# Reshaping a minibinder on a DUF4198 protein

The binder covers a surface made mostly of β-strands, where hydrophobic side chains mix with basic ones. It belongs to the target, a DUF4198 domain-containing protein from Sphingomonadaceae.

Target sequence: MPALLPLIRGAQRSKFDLLGNATSITTAQPFTVKVLYGGKGLAKTDVTLFREAGFYDGKKVAAELHTDASGKFTVTPPDAGRYLLLARYRDMAPSGAAARYYSYCVTLAFEAM

Starting 63-residue binder: QIHIHETIFAYDDDEEEIKEIVSFSEDGNYIYILYEVLRKKGKKRKFADIYNKKTGEAIIKEL

Predicted starting complex, target first:
């Protein structure tokens, strides 16, 4: 087995949860997101915000964010466009797995108007 | 629209891989996330996560 192999999509162990009615996202308007792992807020975890246009002008990271004690963080998109949030968490693989570690990588794509 | 996607990587050794997002893009049907994985002793490996916005299913391709 290769040393790094994506195993599955859809385990749903880790995820972002948008708090409130964030069905549309507006520039300069903050909104709150929670990072969950196993249904529990993932405290003091790094979250990176990427802006799609930033990959073309050399400034892909729009913000470095950090979850609070309950797993929440706030995003304020500075400009209109498409964005990607990324959080990662490493844990021991479940009992019976063929590997020692699982690295969970969760992304949230959104557009700000 | 808001799209959430999870990818899980499995590995055995104590050497942690550095994962770097290279770009992301989107068309009417799919979201593409291109990234590289760096290991201390290995070659850089390149991947694409391809997420189908209609079905919610994703695949991972090594490039």
């Amino acid at each position: 087995m290769p040393a790094l192999l994506p195993l599955i999509r859809g385990a749903q162990r880790s995820k972002f949860d948008l708090l409130g009615n964030a069905t549309s996202i507006t520039t300069a308007q903050p909104f709150t997101v929670k990072v969950l792992y196993g249904g529990k807020g993932l405290a003091k975890t790094d979250v990176t915000l990427f802006r799609e246009a930033g990959f073309y002008d050399g400034k892909k990271v729009a913000a470095e964010l950090h979850t609070d004690a309950s797993g929440k963080f706030t995003v304020t998109p500075p400009d209109a466009g498409r964005y990607l949030l990324l959080a990662r968490y490493r844990d021991m693989a479940p009992s019976g797995a063929a590997a020692r570690y699982y690295s969970y990588c969760v992304t949230l794509a959104f557009e700000a108007m | 629209q808001i799209h959430i996607h999870e990818t899980i990587f499995a590995y055995d050794d104590d050497e942690e891989e550095i994962k770097e997002i290279v770009s992301f893009s989107e068309d009417g049907n799919y979201i593409y996330i291109l990234y590289e994985v760096l290991r201390k002793k290995g070659k850089k490996r390149k991947f694409a996560d391809i997420y189908n916005k209609k079905t919610g299913e994703a695949i991972i391709k090594e490039l």

All structures and binding outcomes here are computed, not measured. Residues belong to the binder unless marked as the target's.

## Step 1

His5 and Ala58 both rest against target Arg9. If only improvements are kept, does p.His5Phe + p.Ala58Asp qualify?

Result: It doesn't; predicted binding is flat, so the starting design stays. Phe5 keeps a backbone hydrogen bond to target Thr107, while contact with target Arg9 fades.

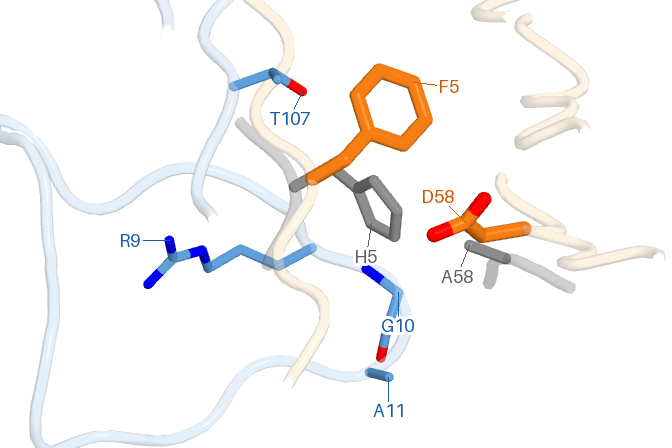
Changes p.His5Phe + p.Ala58Asp near target Arg9 and Thr107, with old side chains gray, new ones orange and target residues blue. In every panel, a dashed line is a polar contact in that particular model; the text counts only contacts that most of the models share.

## Step 2

Glu26 forms a salt bridge with target Arg82; Arg39 has no lasting contact. Would p.Glu26Ser + p.Arg39Lys bind less well?

Result: No, about as well in the model, and neither change is kept. Ser26 hydrogen-bonds to the same arginine, perhaps replacing the bridge.

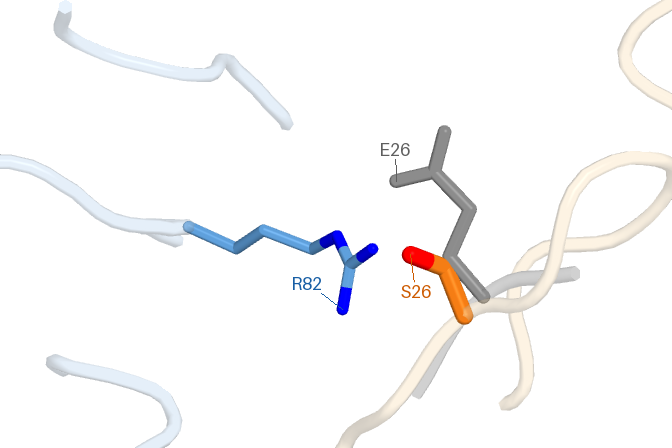
Change p.Glu26Ser beside target Arg82.

## Step 3

Tyr11 hydrogen-bonds to target Arg90, and Phe24 nestles among target Phe50, Phe55 and Leu84. Does p.Tyr11Ile + p.Phe24Leu favor binding or disfavor it?

Result: It disfavors predicted binding and is dropped. Ile11 loses that hydrogen bond, and Leu24 no longer reaches target Phe50. Either loss could matter.

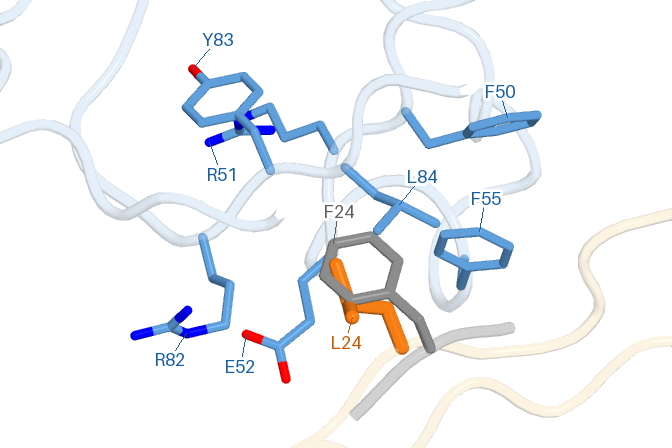
Change p.Phe24Leu among target Phe50, Phe55 and Leu84.

## Step 4

Thr7 pairs with the backbone of target Cys105, and Ser23 grazes target Phe55. Does p.Thr7Arg + p.Ser23Glu qualify as an improvement?

Result: It qualifies; predicted binding rises, and both changes carry forward. Arg7 keeps the pairing, Glu23 only brushes the target, and Phe24 trades target Phe50 for Ala109. These contacts leave the gain unexplained.

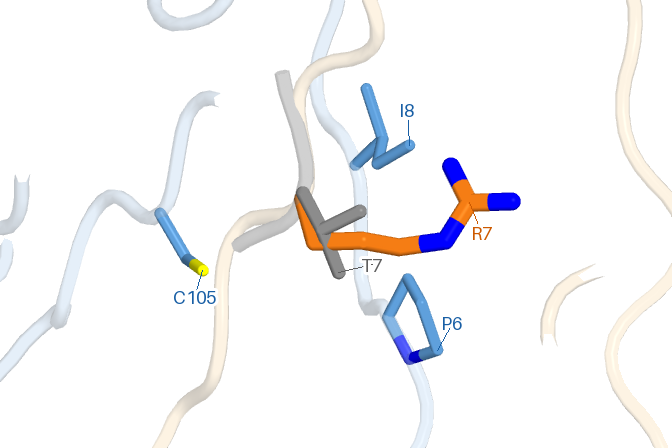
Change p.Thr7Arg near target Pro6, Ile8 and Cys105.

## Step 5

Ile4 lies against target Leu108, while loop residue Glu15 has no regular partner. Would p.Ile4Thr + p.Glu15Val bind less well than the best design so far?

Result: Yes, less well by prediction, so it is dropped. Thr4 hydrogen-bonds to the backbone of target Thr107, and Val15 skims target Arg90. The polar bond may not repay the lost hydrophobic contact.

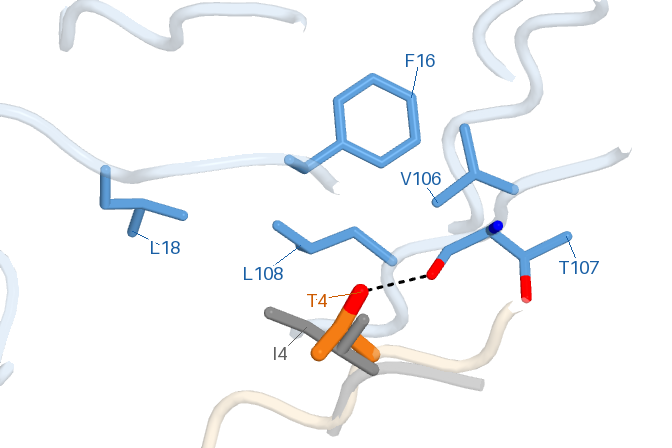
Change p.Ile4Thr near target Thr107 and Leu108.

## Step 6

Glu23 brushes target Phe55 and Tyr56; Glu26 bridges to target Arg82. Does p.Glu23Ile + p.Glu26Pro help or hinder binding?

Result: It hinders modelled binding and is discarded. Neither new residue holds a contact, and the binder shifts. Lost charge or proline's constraint on the loop may be responsible.

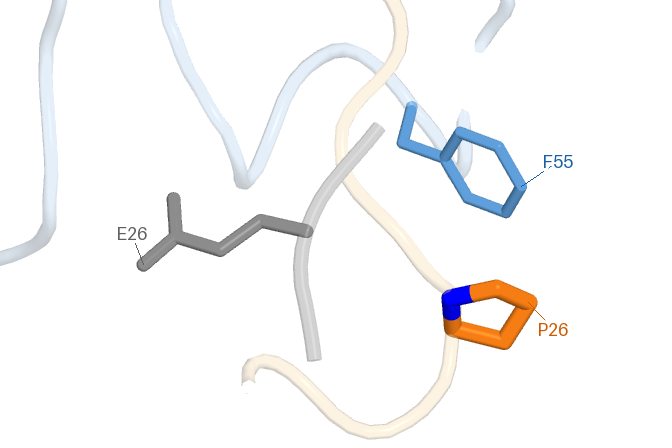
Change p.Glu26Pro with target Phe55, the old binder overlaid on the new pose.

## Step 7

Ile8 touches target Ile8, Gln12, Arg13, Tyr102 and Tyr104; Phe9 pairs with target Ser103. Does p.Ile8Leu + p.Phe9Leu earn a place?

Result: It doesn't; predicted binding falls sharply. Leu8 retains only the tyrosines, while Leu9 stays paired and meets target Leu4. Side-chain shape seems to matter here beyond hydrophobicity.

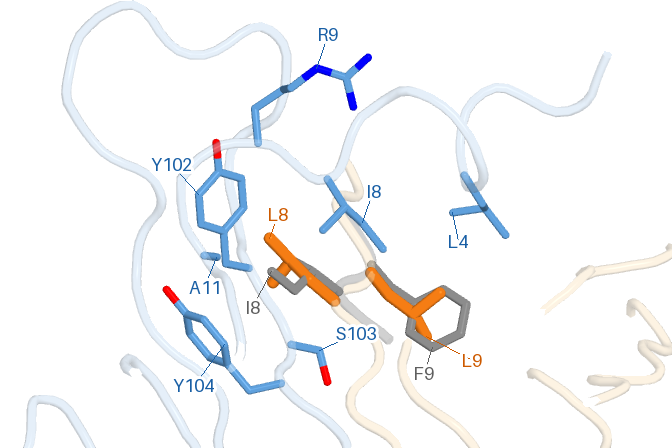
Changes p.Ile8Leu + p.Phe9Leu near target Leu4, Tyr102 and Tyr104.

## Step 8

His5 bonds through its backbone to target Thr107; loop residue Lys43 holds no contact. Would p.His5Phe + p.Lys43Pro weaken binding?

Result: No, it is predicted to bind better, and both changes carry forward. Phe5 stays paired, and Arg7 gains a hydrogen bond to target Thr107. Phe5 brought no gain in step 1, so proline may be steadying the loop, though neither change is tested alone.

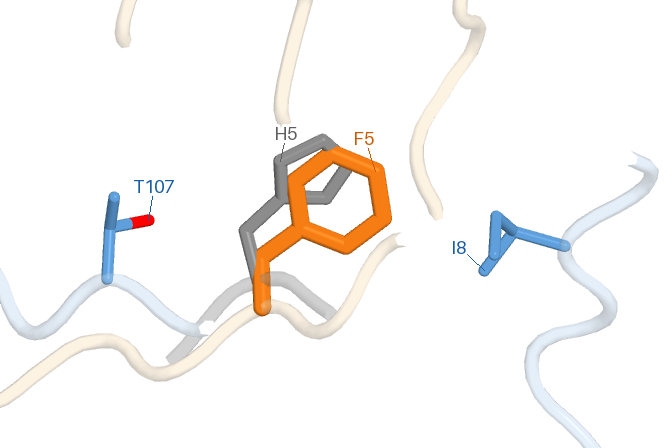
Change p.His5Phe near target Ile8 and Thr107.

## Step 9

Glu15 now grazes target Arg90, and Glu20, in the second strand, forms a salt bridge with target Lys60. Does p.Glu15Val + p.Glu20Pro favor binding or disfavor it?

Result: It favors predicted binding, and both changes are kept. Pro20 sits against target Leu86, Arg88 and Cys105, while Val15 just reaches target Leu4. Proline's nonpolar ring plausibly suits this patch, and Glu23 now supplies the bridge to target Lys60.

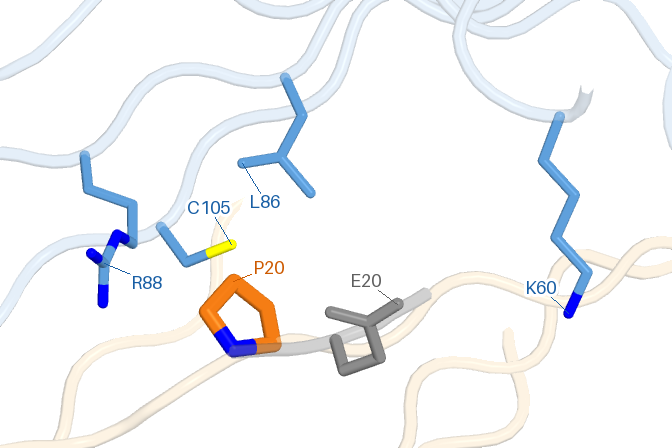
Change p.Glu20Pro among target Lys60, Leu86, Arg88 and Cys105.

## Step 10

Glu23 bridges to target Lys60, and Val37 touches target Leu4. Is p.Glu23Ala + p.Val37Pro worth keeping?

Result: It isn't; computed binding goes down. Pro37 keeps the leucine contact, but Ala23 cannot form the bridge. That loss, or proline disturbing the third strand, could explain the decline.

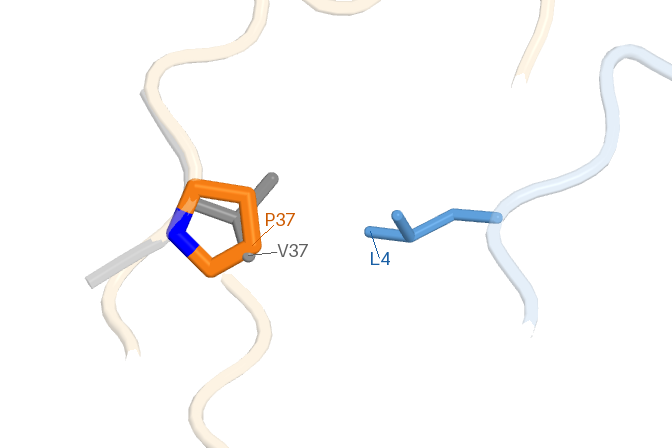
Change p.Val37Pro beside target Leu4.

## Step 11

Val22 leans on target Phe50 and Leu84; Tyr51 skims target Arg9. Would p.Val22Asn + p.Tyr51Ile bind less well than the best design so far?

Result: Yes, far less well in the model, and it is dropped. Both new residues make only glancing contacts. A polar amide probably suits the hydrophobic patch poorly, although Ile51 may contribute.

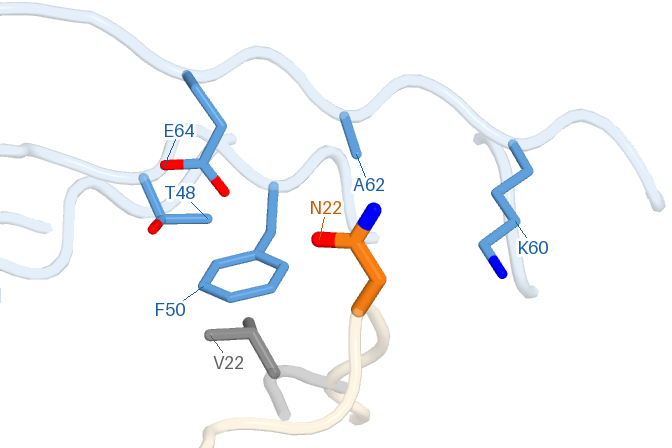
Change p.Val22Asn near target Phe50 and Lys60, the old binder overlaid on the new pose.

## Step 12

Phe5 pairs with target Thr107; Asp13 bridges to target Arg100 and hydrogen-bonds to target Tyr101. Does p.Phe5Gln + p.Asp13Glu help or hinder?

Result: It hinders predicted binding and is set aside. Gln5 stays paired, but Glu13 loses both polar interactions. Its extra methylene may misplace an otherwise suitable charge.

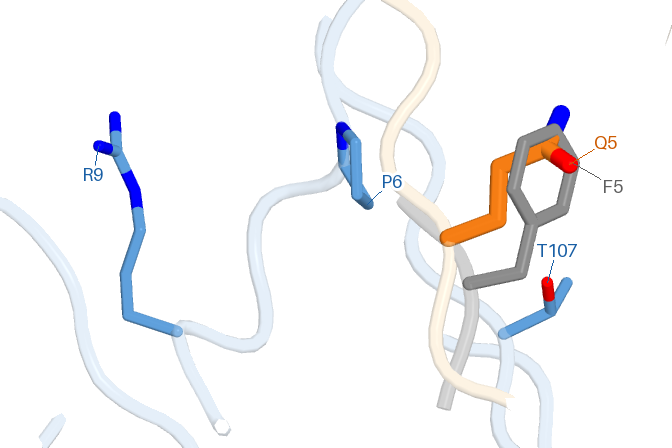
Change p.Phe5Gln near target Pro6, Arg9 and Thr107.

## Step 13

Phe5 pairs with target Thr107, while Phe24 contacts target Phe50, Glu52, Phe55, Tyr83 and Leu84. Does p.Phe5Arg + p.Phe24Leu make the cut?

Result: It doesn't; expected binding drops steeply. Arg5 stays paired, but Leu24 retains only target Glu52 and Phe55. As in step 3, leucine seems to underfill the pocket, though again it has a companion change.

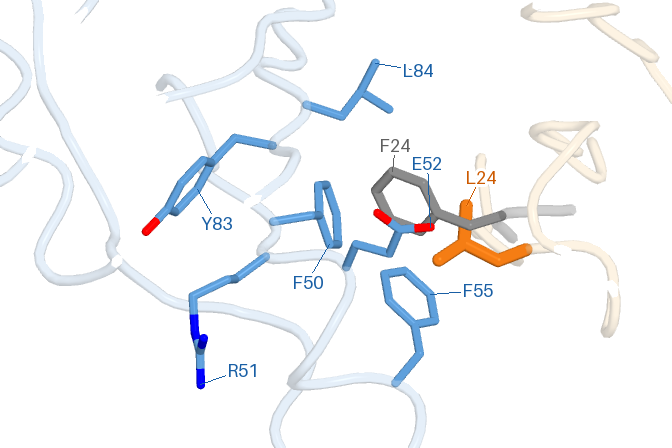
Change p.Phe24Leu among target Phe50, Phe55, Tyr83 and Leu84.

## Step 14

Gln1 lightly touches target Thr23 and Ala109 through Glu111; Asp14 meets target Pro2. Would p.Gln1Leu + p.Asp14Pro weaken binding?

Result: Yes, greatly by prediction, so it is discarded. Leu1 reaches target Ile25 and Leu108, and Pro14 meets target Tyr101, but Ile2 loses target Thr23 and Ile25. Leucine may displace its neighbor, or proline may distort the loop.

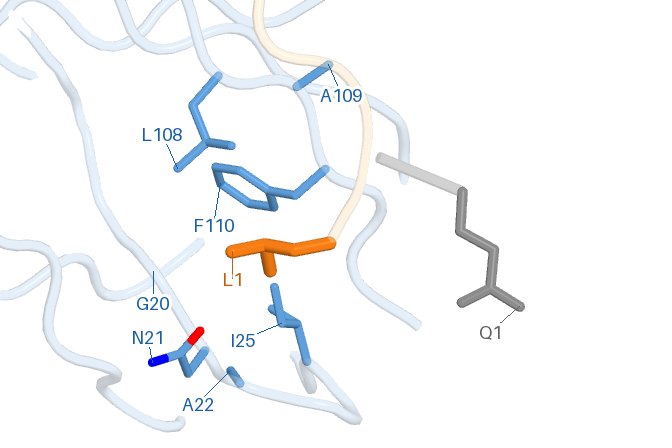
Change p.Gln1Leu near target Ile25 and Leu108, the old binder overlaid on the new pose.

## Step 15

Asp13 engages target Arg100 and Tyr101, and Phe47 covers target Leu4 and Pro6. Does p.Asp13Gln + p.Phe47Arg favor binding or disfavor it?

Result: It strongly disfavors modelled binding and is dropped. Gln13 touches target Arg100 without a salt bridge, Arg47 loses contact, and the binder moves. Both charge pairing and hydrophobic cover probably suffer.

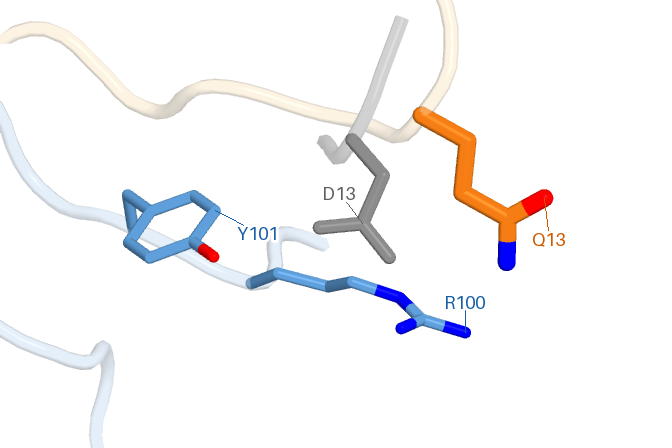
Change p.Asp13Gln beside target Arg100 and Tyr101.

## Step 16

Tyr11 hydrogen-bonds to target Arg90; Pro20 contacts target Leu86, Arg88 and Cys105. Does p.Tyr11Phe + p.Pro20Ala qualify as an improvement?

Result: It doesn't; predicted binding declines. Phe11 preserves the ring contacts but lacks the bonding hydroxyl, and the smaller Ala20 reaches only target Arg88. Either could account for the decline.

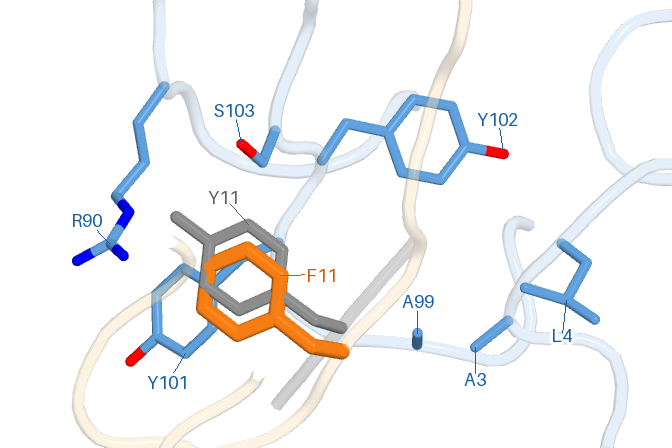
Change p.Tyr11Phe near target Arg90, Tyr101 and Tyr102.

## Step 17

Ile2 fits among target Thr23, Ile25, Phe31 and Leu108; Asp14 touches target Pro2. Would p.Ile2Ala + p.Asp14Glu bind less well?

Result: Yes, by prediction, and it is not kept. Ala2 pairs with the backbone of target Ala109, and Glu14 meets target Ala3. Alanine is probably too short for the hydrophobic cluster.

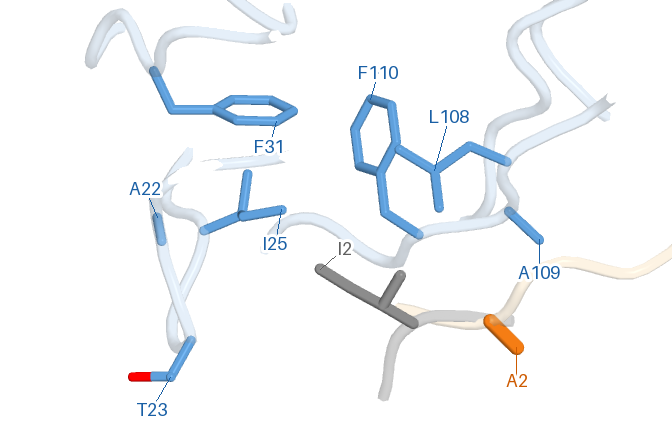
Change p.Ile2Ala among target Ile25, Phe31 and Leu108.

## Step 18

Phe5 pairs with target Thr107, and Phe9 rests on target Leu4 and Pro6. Does p.Phe5Ile + p.Phe9Tyr help or hinder?

Result: It greatly hinders computed binding and is dropped. Both residues stay paired, but Tyr9 loses target Pro6. Its hydroxyl may fit this nonpolar site poorly, though Ile5 could also matter.

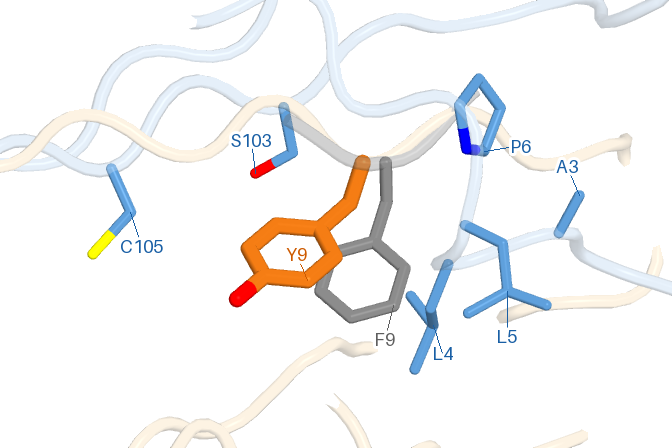
Change p.Phe9Tyr near target Leu4, Pro6 and Ser103.

## What this target wants

The overall best design comes from step 9 and carries p.His5Phe + p.Thr7Arg + p.Glu15Val + p.Glu20Pro + p.Ser23Glu + p.Lys43Pro. It is predicted to bind far better than the start, with a confidently modelled interface.

Final sequence: QIHIFERIFAYDDDVEEIKPIVEFSEDGNYIYILYEVLRKKGPKRKFADIYNKKTGEAIIKEL

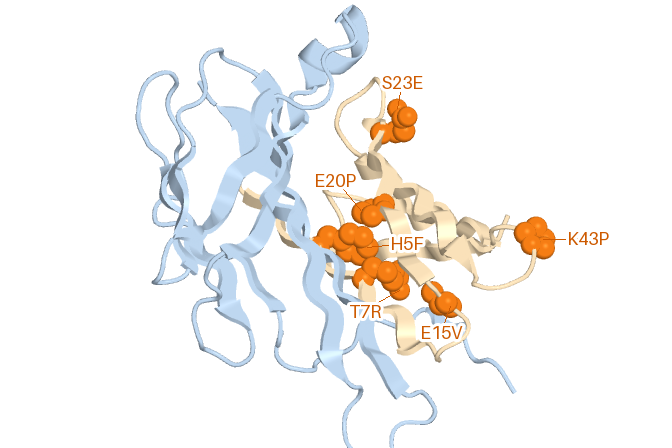
The final complex, with the target pale blue, the binder pale orange and side chains differing from the start as orange spheres.

The predictions favor a first strand that hydrogen-bonds along the target's backbone. Because changes came in pairs, individual side-chain preferences remain inferences. On that strand they point to isoleucine at 2, 4 and 8, phenylalanine at 5 and 9, and tyrosine at 11, its hydroxyl meeting target Arg90.

Elsewhere they favor Pro20 against target Leu86, nonpolar Val22 and aromatic Phe24 around target Phe50 and Leu84, and Phe47 over target Leu4 and Pro6. Acidic Asp13 and Glu23 complement target Arg100 and Lys60.

The predictions discourage shrinking the hydrophobic anchors, making them polar or breaking those two salt bridges. Proline needs care: it accompanies predicted gains at 20 and 43, but losses at 14, 26 and 37.